The starting design was a 65-residue minibinder laid along an exposed strand of its target, a CinA C-terminal domain-containing protein from Propionibacteriaceae. All structures and outcomes here were computed, with a model's interface score standing in for measured binding.

Target sequence: MIRGADGAAESAGLDEVPSPAAARLIGLLCAGGWTLATCESLTGGGIGATLTSVPGASTVFRGGLITYASDLKASLAGVDADFIAEHGVINGRTAQEMAIGAASSCRADIGLSCTGVAGPDGEDGEAPGTVWLGLALPTGWDDRIRGRLLRLHGERGQIRAQTISSALAWLSECLGEAPRATDKTS

Starting design: MTPDELFEILQEIPERYKDADVMEINYYRKKGFELVTIYPPGSPYYRVIIIDLATGELIEREKRR

Predicted structure:
Amino acid sequence: MIRGADGAAESAGLDEVPSPAAARLIGLLCAGGWTLATCESLTGGGIGATLTSVPGASTVFRGGLITYASDLKASLAGVDADFIAEHGVINGRTAQEMAIGAASSCRADIGLSCTGVAGPDGEDGEAPGTVWLGLALPTGWDDRIRGRLLRLHGERGQIRAQTISSALAWLSECLGEAPRATDKTS
Amino acid sequence: MTPDELFEILQEIPERYKDADVMEINYYRKKGFELVTIYPPGSPYYRVIIIDLATGELIEREKRR
Repeated sequence: MIRGADGAAESAGLDEVPSPAAARLIGLLCAGGWTLATCESLTGGGIGATLTSVPGASTVFRGGLITYASDLKASLAGVDADFIAEHGVINGRTAQEMAIGAASSCRADIGLSCTGVAGPDGEDGEAPGTVWLGLALPTGWDDRIRGRLLRLHGERGQIRAQTISSALAWLSECLGEAPRATDKTS
Repeated sequence: MTPDELFEILQEIPERYKDADVMEINYYRKKGFELVTIYPPGSPYYRVIIIDLATGELIEREKRR
């Protein structure tokens, strides 16, 4: 009997091996001098937990919000309450506003968010595996406020895990774009 | 334009790309307009959709990344 994923979960907390993706992101944040905050829903704090497994994360990771109930997205993260009431929370705009709210509430340079359907049932007219990531990048970046739609597959735990890894990889990818120095002569 | 009409337009955009497992879609509200920027996977191009919130008229452009 082979259980690769269960083995990783069983070792958490005692002989924890930090996620390479989390370690890479922490390194990028350190190099850039940026702080990060999260606003999580379907992942239940898993992005934050993964980040804090990296020694030295406290220098760049400020913390986050877990806005699991829809009304908390408005009251804690500042997502537009009327929009949520009309359209639900599984959409790109809610994810973007969650990311903005994370950065603002935690006084971080960067906000990273997720909202979506882990399953097994659908939610708000969306199928399991429909996940939106939101990102608020530091002042000076082109297209600072970003959204990414994922159509993930698998069971509830797999969808949650893929969301975590995709969010970390996406932010690292965006930070790899490095803001261009402004050409003051043109 | 009503919030429901705007949401219907915005909901249709991801459906154009329903076979893509990953998409970057950025939404911006500027006075009187909604801007949507779409980055298809693996493309050197992206699309910009500009929605006039007063009339509901749509302009779509393709640009190089």

The binder's first strand paired with the target's backbone through Asp21, Met23 and Ile25, which hydrogen bonded to Arg151, Leu149 and Gly147, respectively. On its first helix, Phe7 rested against the target's Phe83 and His87, and Pro14 against Trp132 and Leu149. Below, mutated positions belong to the binder and their contact partners to the target.

The first mutant was K18P+V22I+M23I. Lys18, in a loop, had grazed Arg151. On the first strand, Val22 had leaned on Arg148 and Leu150, and Met23 had paired with Leu149. The combination was predicted to be advantageous and became the parent sequence. The pose shifted: Pro18's backbone bonded to Arg151, Ile22 kept only Arg148, and Ile23 added packing against Leu149, while the binder's Tyr27 left Trp132. Proline may have stiffened the loop, and isoleucine suits strands, but the contributions could not be separated.

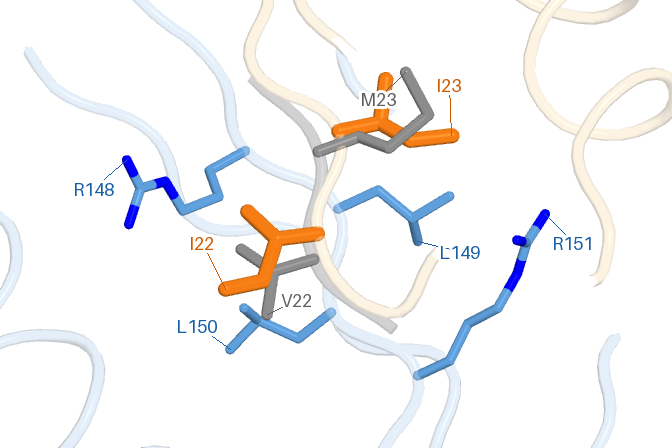
M23I and V22I beside Arg148, Leu149, Leu150 and Arg151, with old side chains gray, new ones orange and target residues blue. In every panel, a dashed line is a polar contact in that particular model; only those that persist from model to model count as bonds in the text.

F7M+E8F+D19N altered the first helix and the loop after it. Phe7 had nestled against Phe83, His87 and Asn91, while Glu8 had only brushed His87 and Asp19 Arg151. The mutant was far inferior by the score, and the model could not place it reliably. Losing the aromatic ring was a plausible cause, though either accompanying mutation could have contributed.

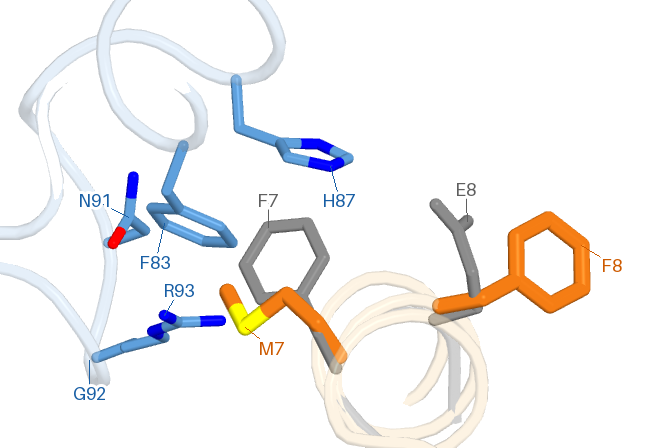
F7M and E8F near the target's Phe83, His87 and Asn91.

In D21E+I23K, both positions lay on the first strand, where Asp21 had paired with Arg151 and Ile23 had both paired with and covered Leu149. The modelled interaction got much weaker, and no dependable binding arrangement emerged. A charged lysine probably made a poor neighbor for leucine, although it was not tested apart from Glu21.

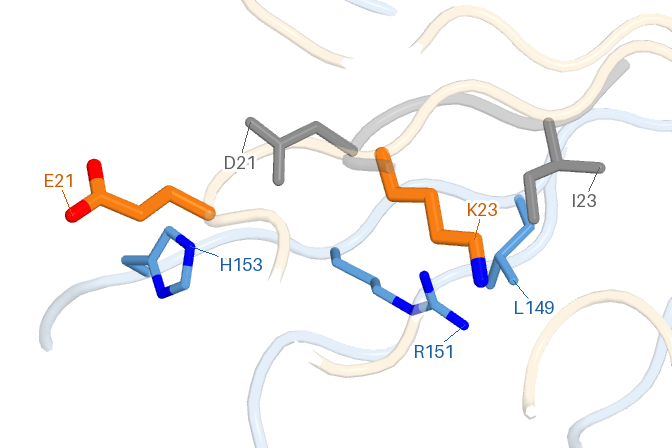
I23K and D21E, overlaid on the earlier pose, with Leu149, Arg151 and His153.

K31F+I50M replaced a loop lysine and a third-strand isoleucine, neither in lasting contact with the target. The pair was predicted to be damaging. Phe31 reached Lys184 in the target's tail, and Met50 stayed clear of the interface. These contacts did not explain the decline.

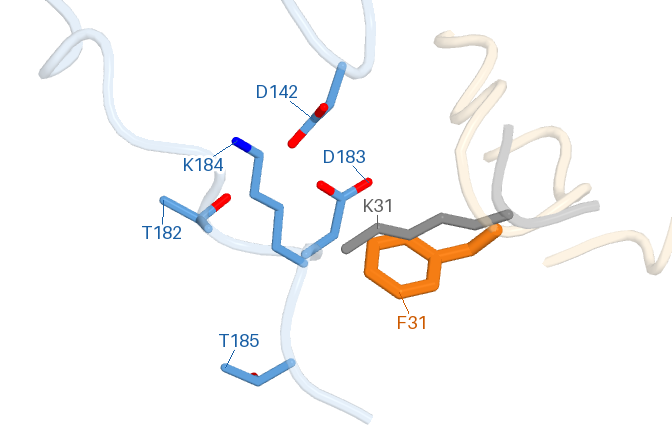
K31F with the target's Asp142 and tail residues Thr182 to Thr185.

E15L changed a first-helix glutamate that had just skimmed Arg151. It was predicted to be tolerated, with about the same result, and the parent sequence was kept. Leu15 found no regular partner, suggesting that this position contributed little.

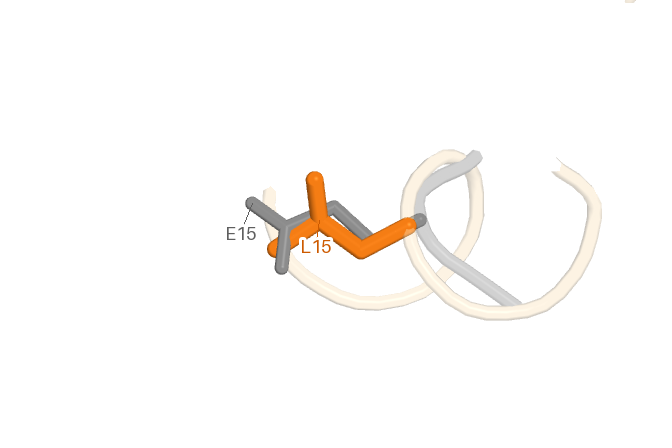
E15L, with no target residue near enough to draw.

Next came F7L+D21N+K31R. Phe7 had touched Phe83, His87 and Asn91, Asp21 had paired with Arg151, and Lys31 had lacked a consistent partner. The score ranked this mutant below the parent sequence. Leu7 held Phe83 and His87 but lost Asn91, Asn21 preserved the backbone pairing, and Arg31 formed a salt bridge with Asp142. Poorer helix packing, or the loss of negative charge near Arg151, may have outweighed the new bridge.

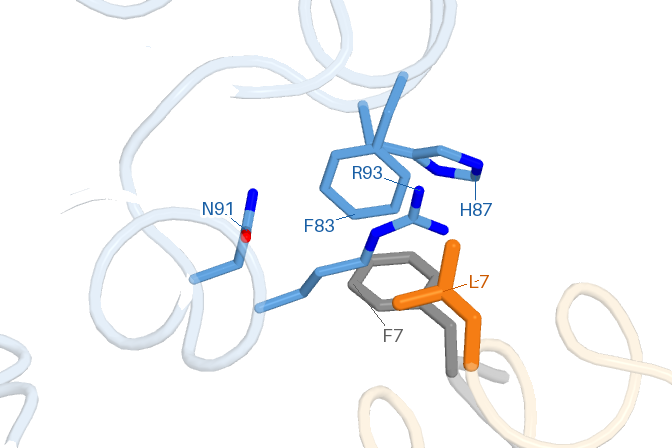
F7L facing Phe83, His87, Asn91 and Arg93.

I22M+E24R changed two first-strand residues facing Arg148: Ile22 had lain against it, and Glu24 had formed a salt bridge with it. The modelled interaction weakened. Met22 kept the packing, while Arg24 bridged to Glu173 and pressed its positive charge close to Arg148. The binder's Asn26 also gained a hydrogen bond to Asp143. Trading attraction for repulsion at Arg148 was a likely cost, though Met22 may have shared responsibility.

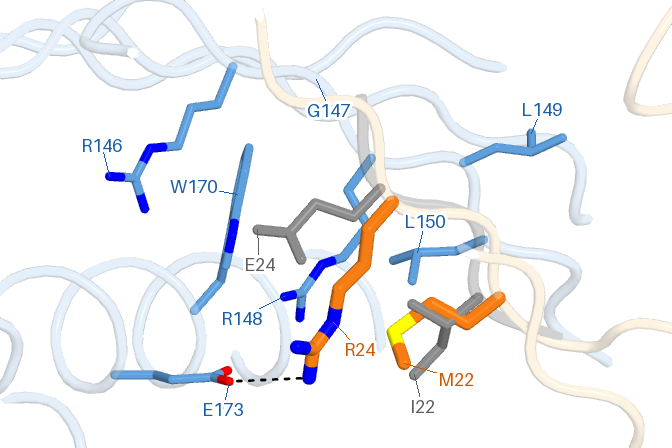
E24R and I22M around Arg148, with Trp170 and Glu173 also drawn.

F7W enlarged the helix residue that had sat against Phe83, His87 and Asn91. It was inferior by the score. Trp7 kept those partners and added Arg93, so broader contact was not enough. Together with the methionine and leucine mutants, this suggested a pocket suited to phenylalanine's size and shape.

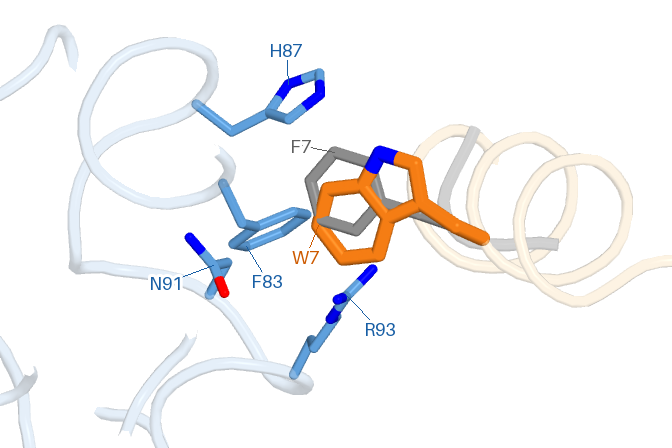
F7W among Phe83, His87, Asn91 and Arg93.

Y27F removed the hydroxyl from a first-strand tyrosine that had only fleeting contact with the stretch from Asp142 to Ile145. The modelled interaction got stronger, and the mutation entered the parent sequence. Phe27 settled against Gln96 and Ile145 and formed a backbone hydrogen bond with Ile145. The gain may have come from extending the strand pairing, which would not necessarily require phenylalanine itself.

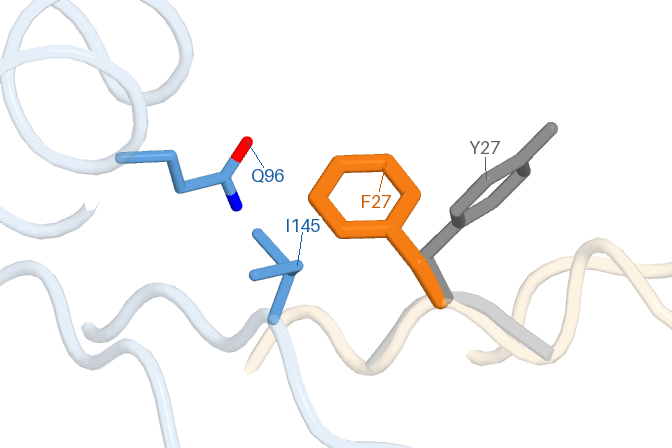
Y27F beside the target's Gln96 and Ile145.

K31Y replaced the loop lysine, which by now lightly touched Asp142. This was predicted to be severely damaging. Tyr31 made no lasting contact. Losing a positive charge near an acidic loop may have mattered, but so faint a contact hardly explained the size of the drop, and the earlier mutant carrying arginine here had also fallen behind.

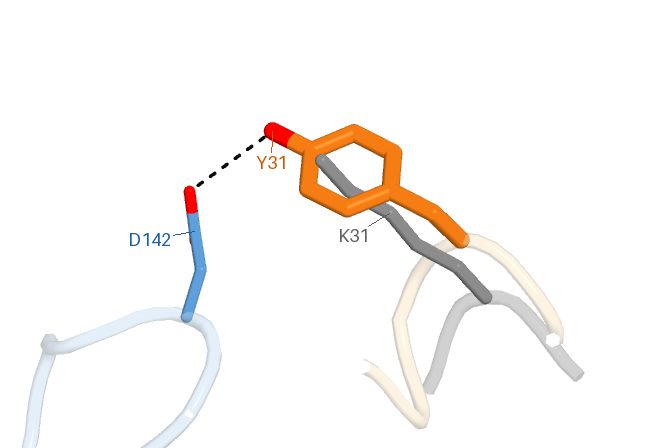
K31Y near the target's Asp142.

With Y46H, the change fell on a third-strand tyrosine that had no regular target partner. By the score, the parent sequence remained superior. His46 stayed off the interface too, so the contacts offered no explanation. An effect on the binder's own fold was possible.

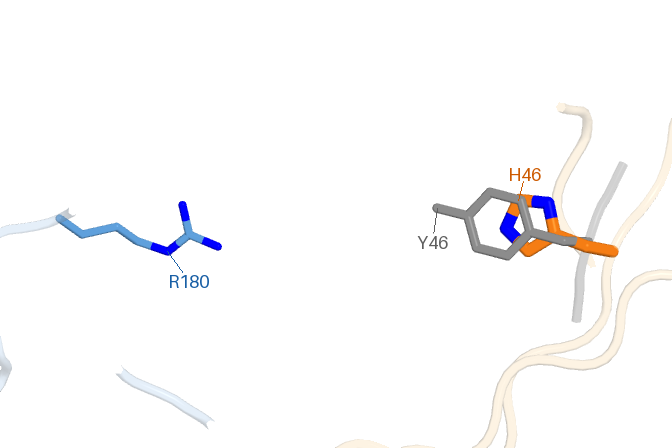
Y46H with the target's Arg180.

E24Q+F33T neutralized the glutamate bridged to Arg148 and shrank a second-strand phenylalanine that had rested on Thr185. Predicted binding weakened. Gln24 hydrogen bonded to Arg148, Trp170 and the Gly147 backbone, and the binder's Ile25 gained packing on Gly147, but Thr33 lost touch with the target. Neutral hydrogen bonds may not have replaced the salt bridge, although the missing ring was an equally open explanation.

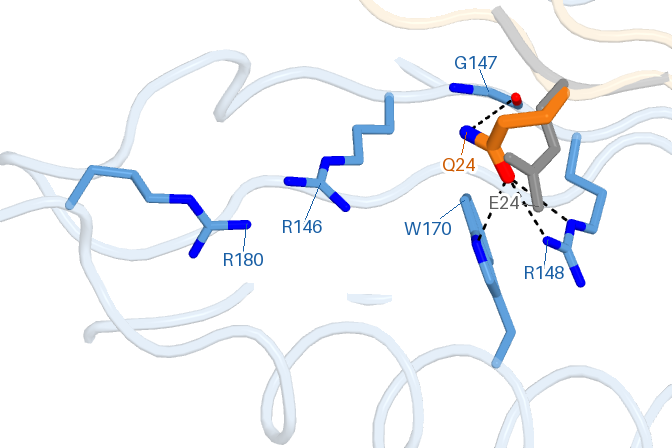
E24Q near Gly147, Arg148 and Trp170.

Y17H+A20L+E24M involved two loop residues whose backbones had bonded to Arg151, along with the glutamate bridged to Arg148. This mutant was markedly inferior by the score. The binder moved, His17 and Leu20 lost their hold, and Met24 lay against Arg148 and Leu150. Hydrophobic packing apparently did not make up for the combined loss of the loop's grip and the charge pair.

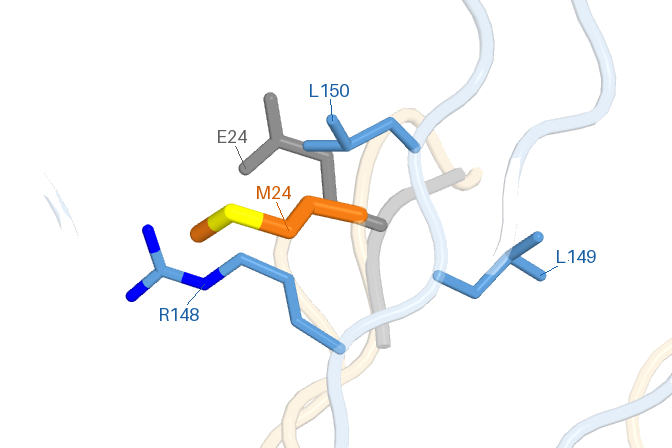
E24M with Arg148, Leu149 and Leu150, the old binder superimposed on the new pose.

I25E put an acid on the first strand where isoleucine had touched Trp132 and paired with the Gly147 backbone. It was predicted to be advantageous and was carried forward. Glu25 retained both interactions and added a hydrogen bond to Gln96, while the binder's Asn26 gained one to Asp143. Glutamate probably suited this partly polar site because its carbon stem could lie on the tryptophan while its tip reached the glutamine.

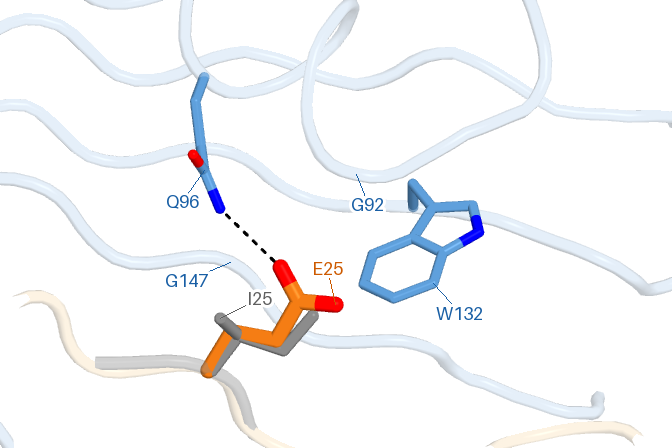
I25E among Gly92, Gln96, Trp132 and Gly147.

N26R+F27Y changed the adjoining strand positions. Asn26 had bonded to Asp143 and lain along Arg146, and Phe27 had paired with Ile145. The modelled interaction strengthened, and this mutant became the parent sequence. Arg26 formed salt bridges with Asp143 and Glu177 while still resting on the like-charged Arg146. The restored Tyr27 kept the backbone bond to Ile145, and the binder's Glu24 gained a hydrogen bond to Trp170. The new bridges probably outweighed the nearby repulsion, though the arginine was never tested alone.

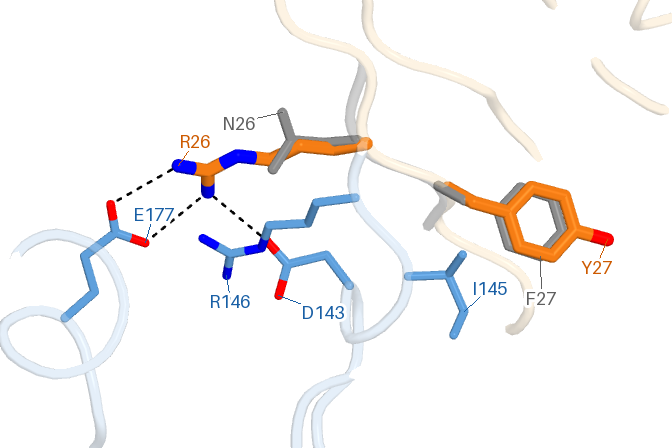
N26R and F27Y with Asp143, Ile145, Arg146 and Glu177.

The best design overall carried K18P+V22I+M23I+I25E+N26R, with position 27 back at tyrosine. It was far superior to the start by the score, and its interface was predicted with confidence.

Final design: MTPDELFEILQEIPERYPDADIIEERYYRKKGFELVTIYPPGSPYYRVIIIDLATGELIEREKRR

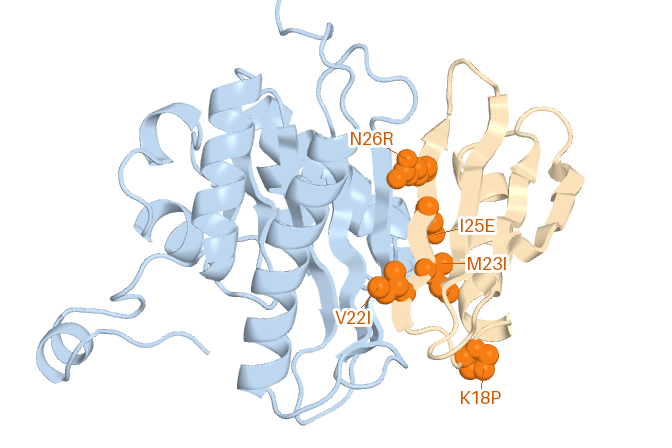
The whole final complex, with the target pale blue, the binder pale orange and side chains that differ from the start as orange spheres.

The predictions favored a binder that pairs with the target's strand from Ile145 to Arg151, using backbone bonds at positions 21, 23, 25 and 27 and a preceding loop that cups Arg151. Along that strand they favored isoleucines at 22 and 23 against Arg148 and Leu149, glutamate at 24 for Arg148, glutamate at 25 between Trp132 and Gln96, and arginine at 26 for Asp143 and Glu177. Either aromatic residue tried at 27 could support the pairing. Away from the strand, they preferred phenylalanine at 7 against Phe83, His87 and Asn91, and lysine retained at 31.

The clearest things to avoid, from single mutations, were tryptophan at 7, tyrosine at 31 and histidine at 46. Combined mutants also argued, less directly, against placing charge beside Leu149, removing the acid at 24 or adding bulk at 20 in the Arg151-binding loop.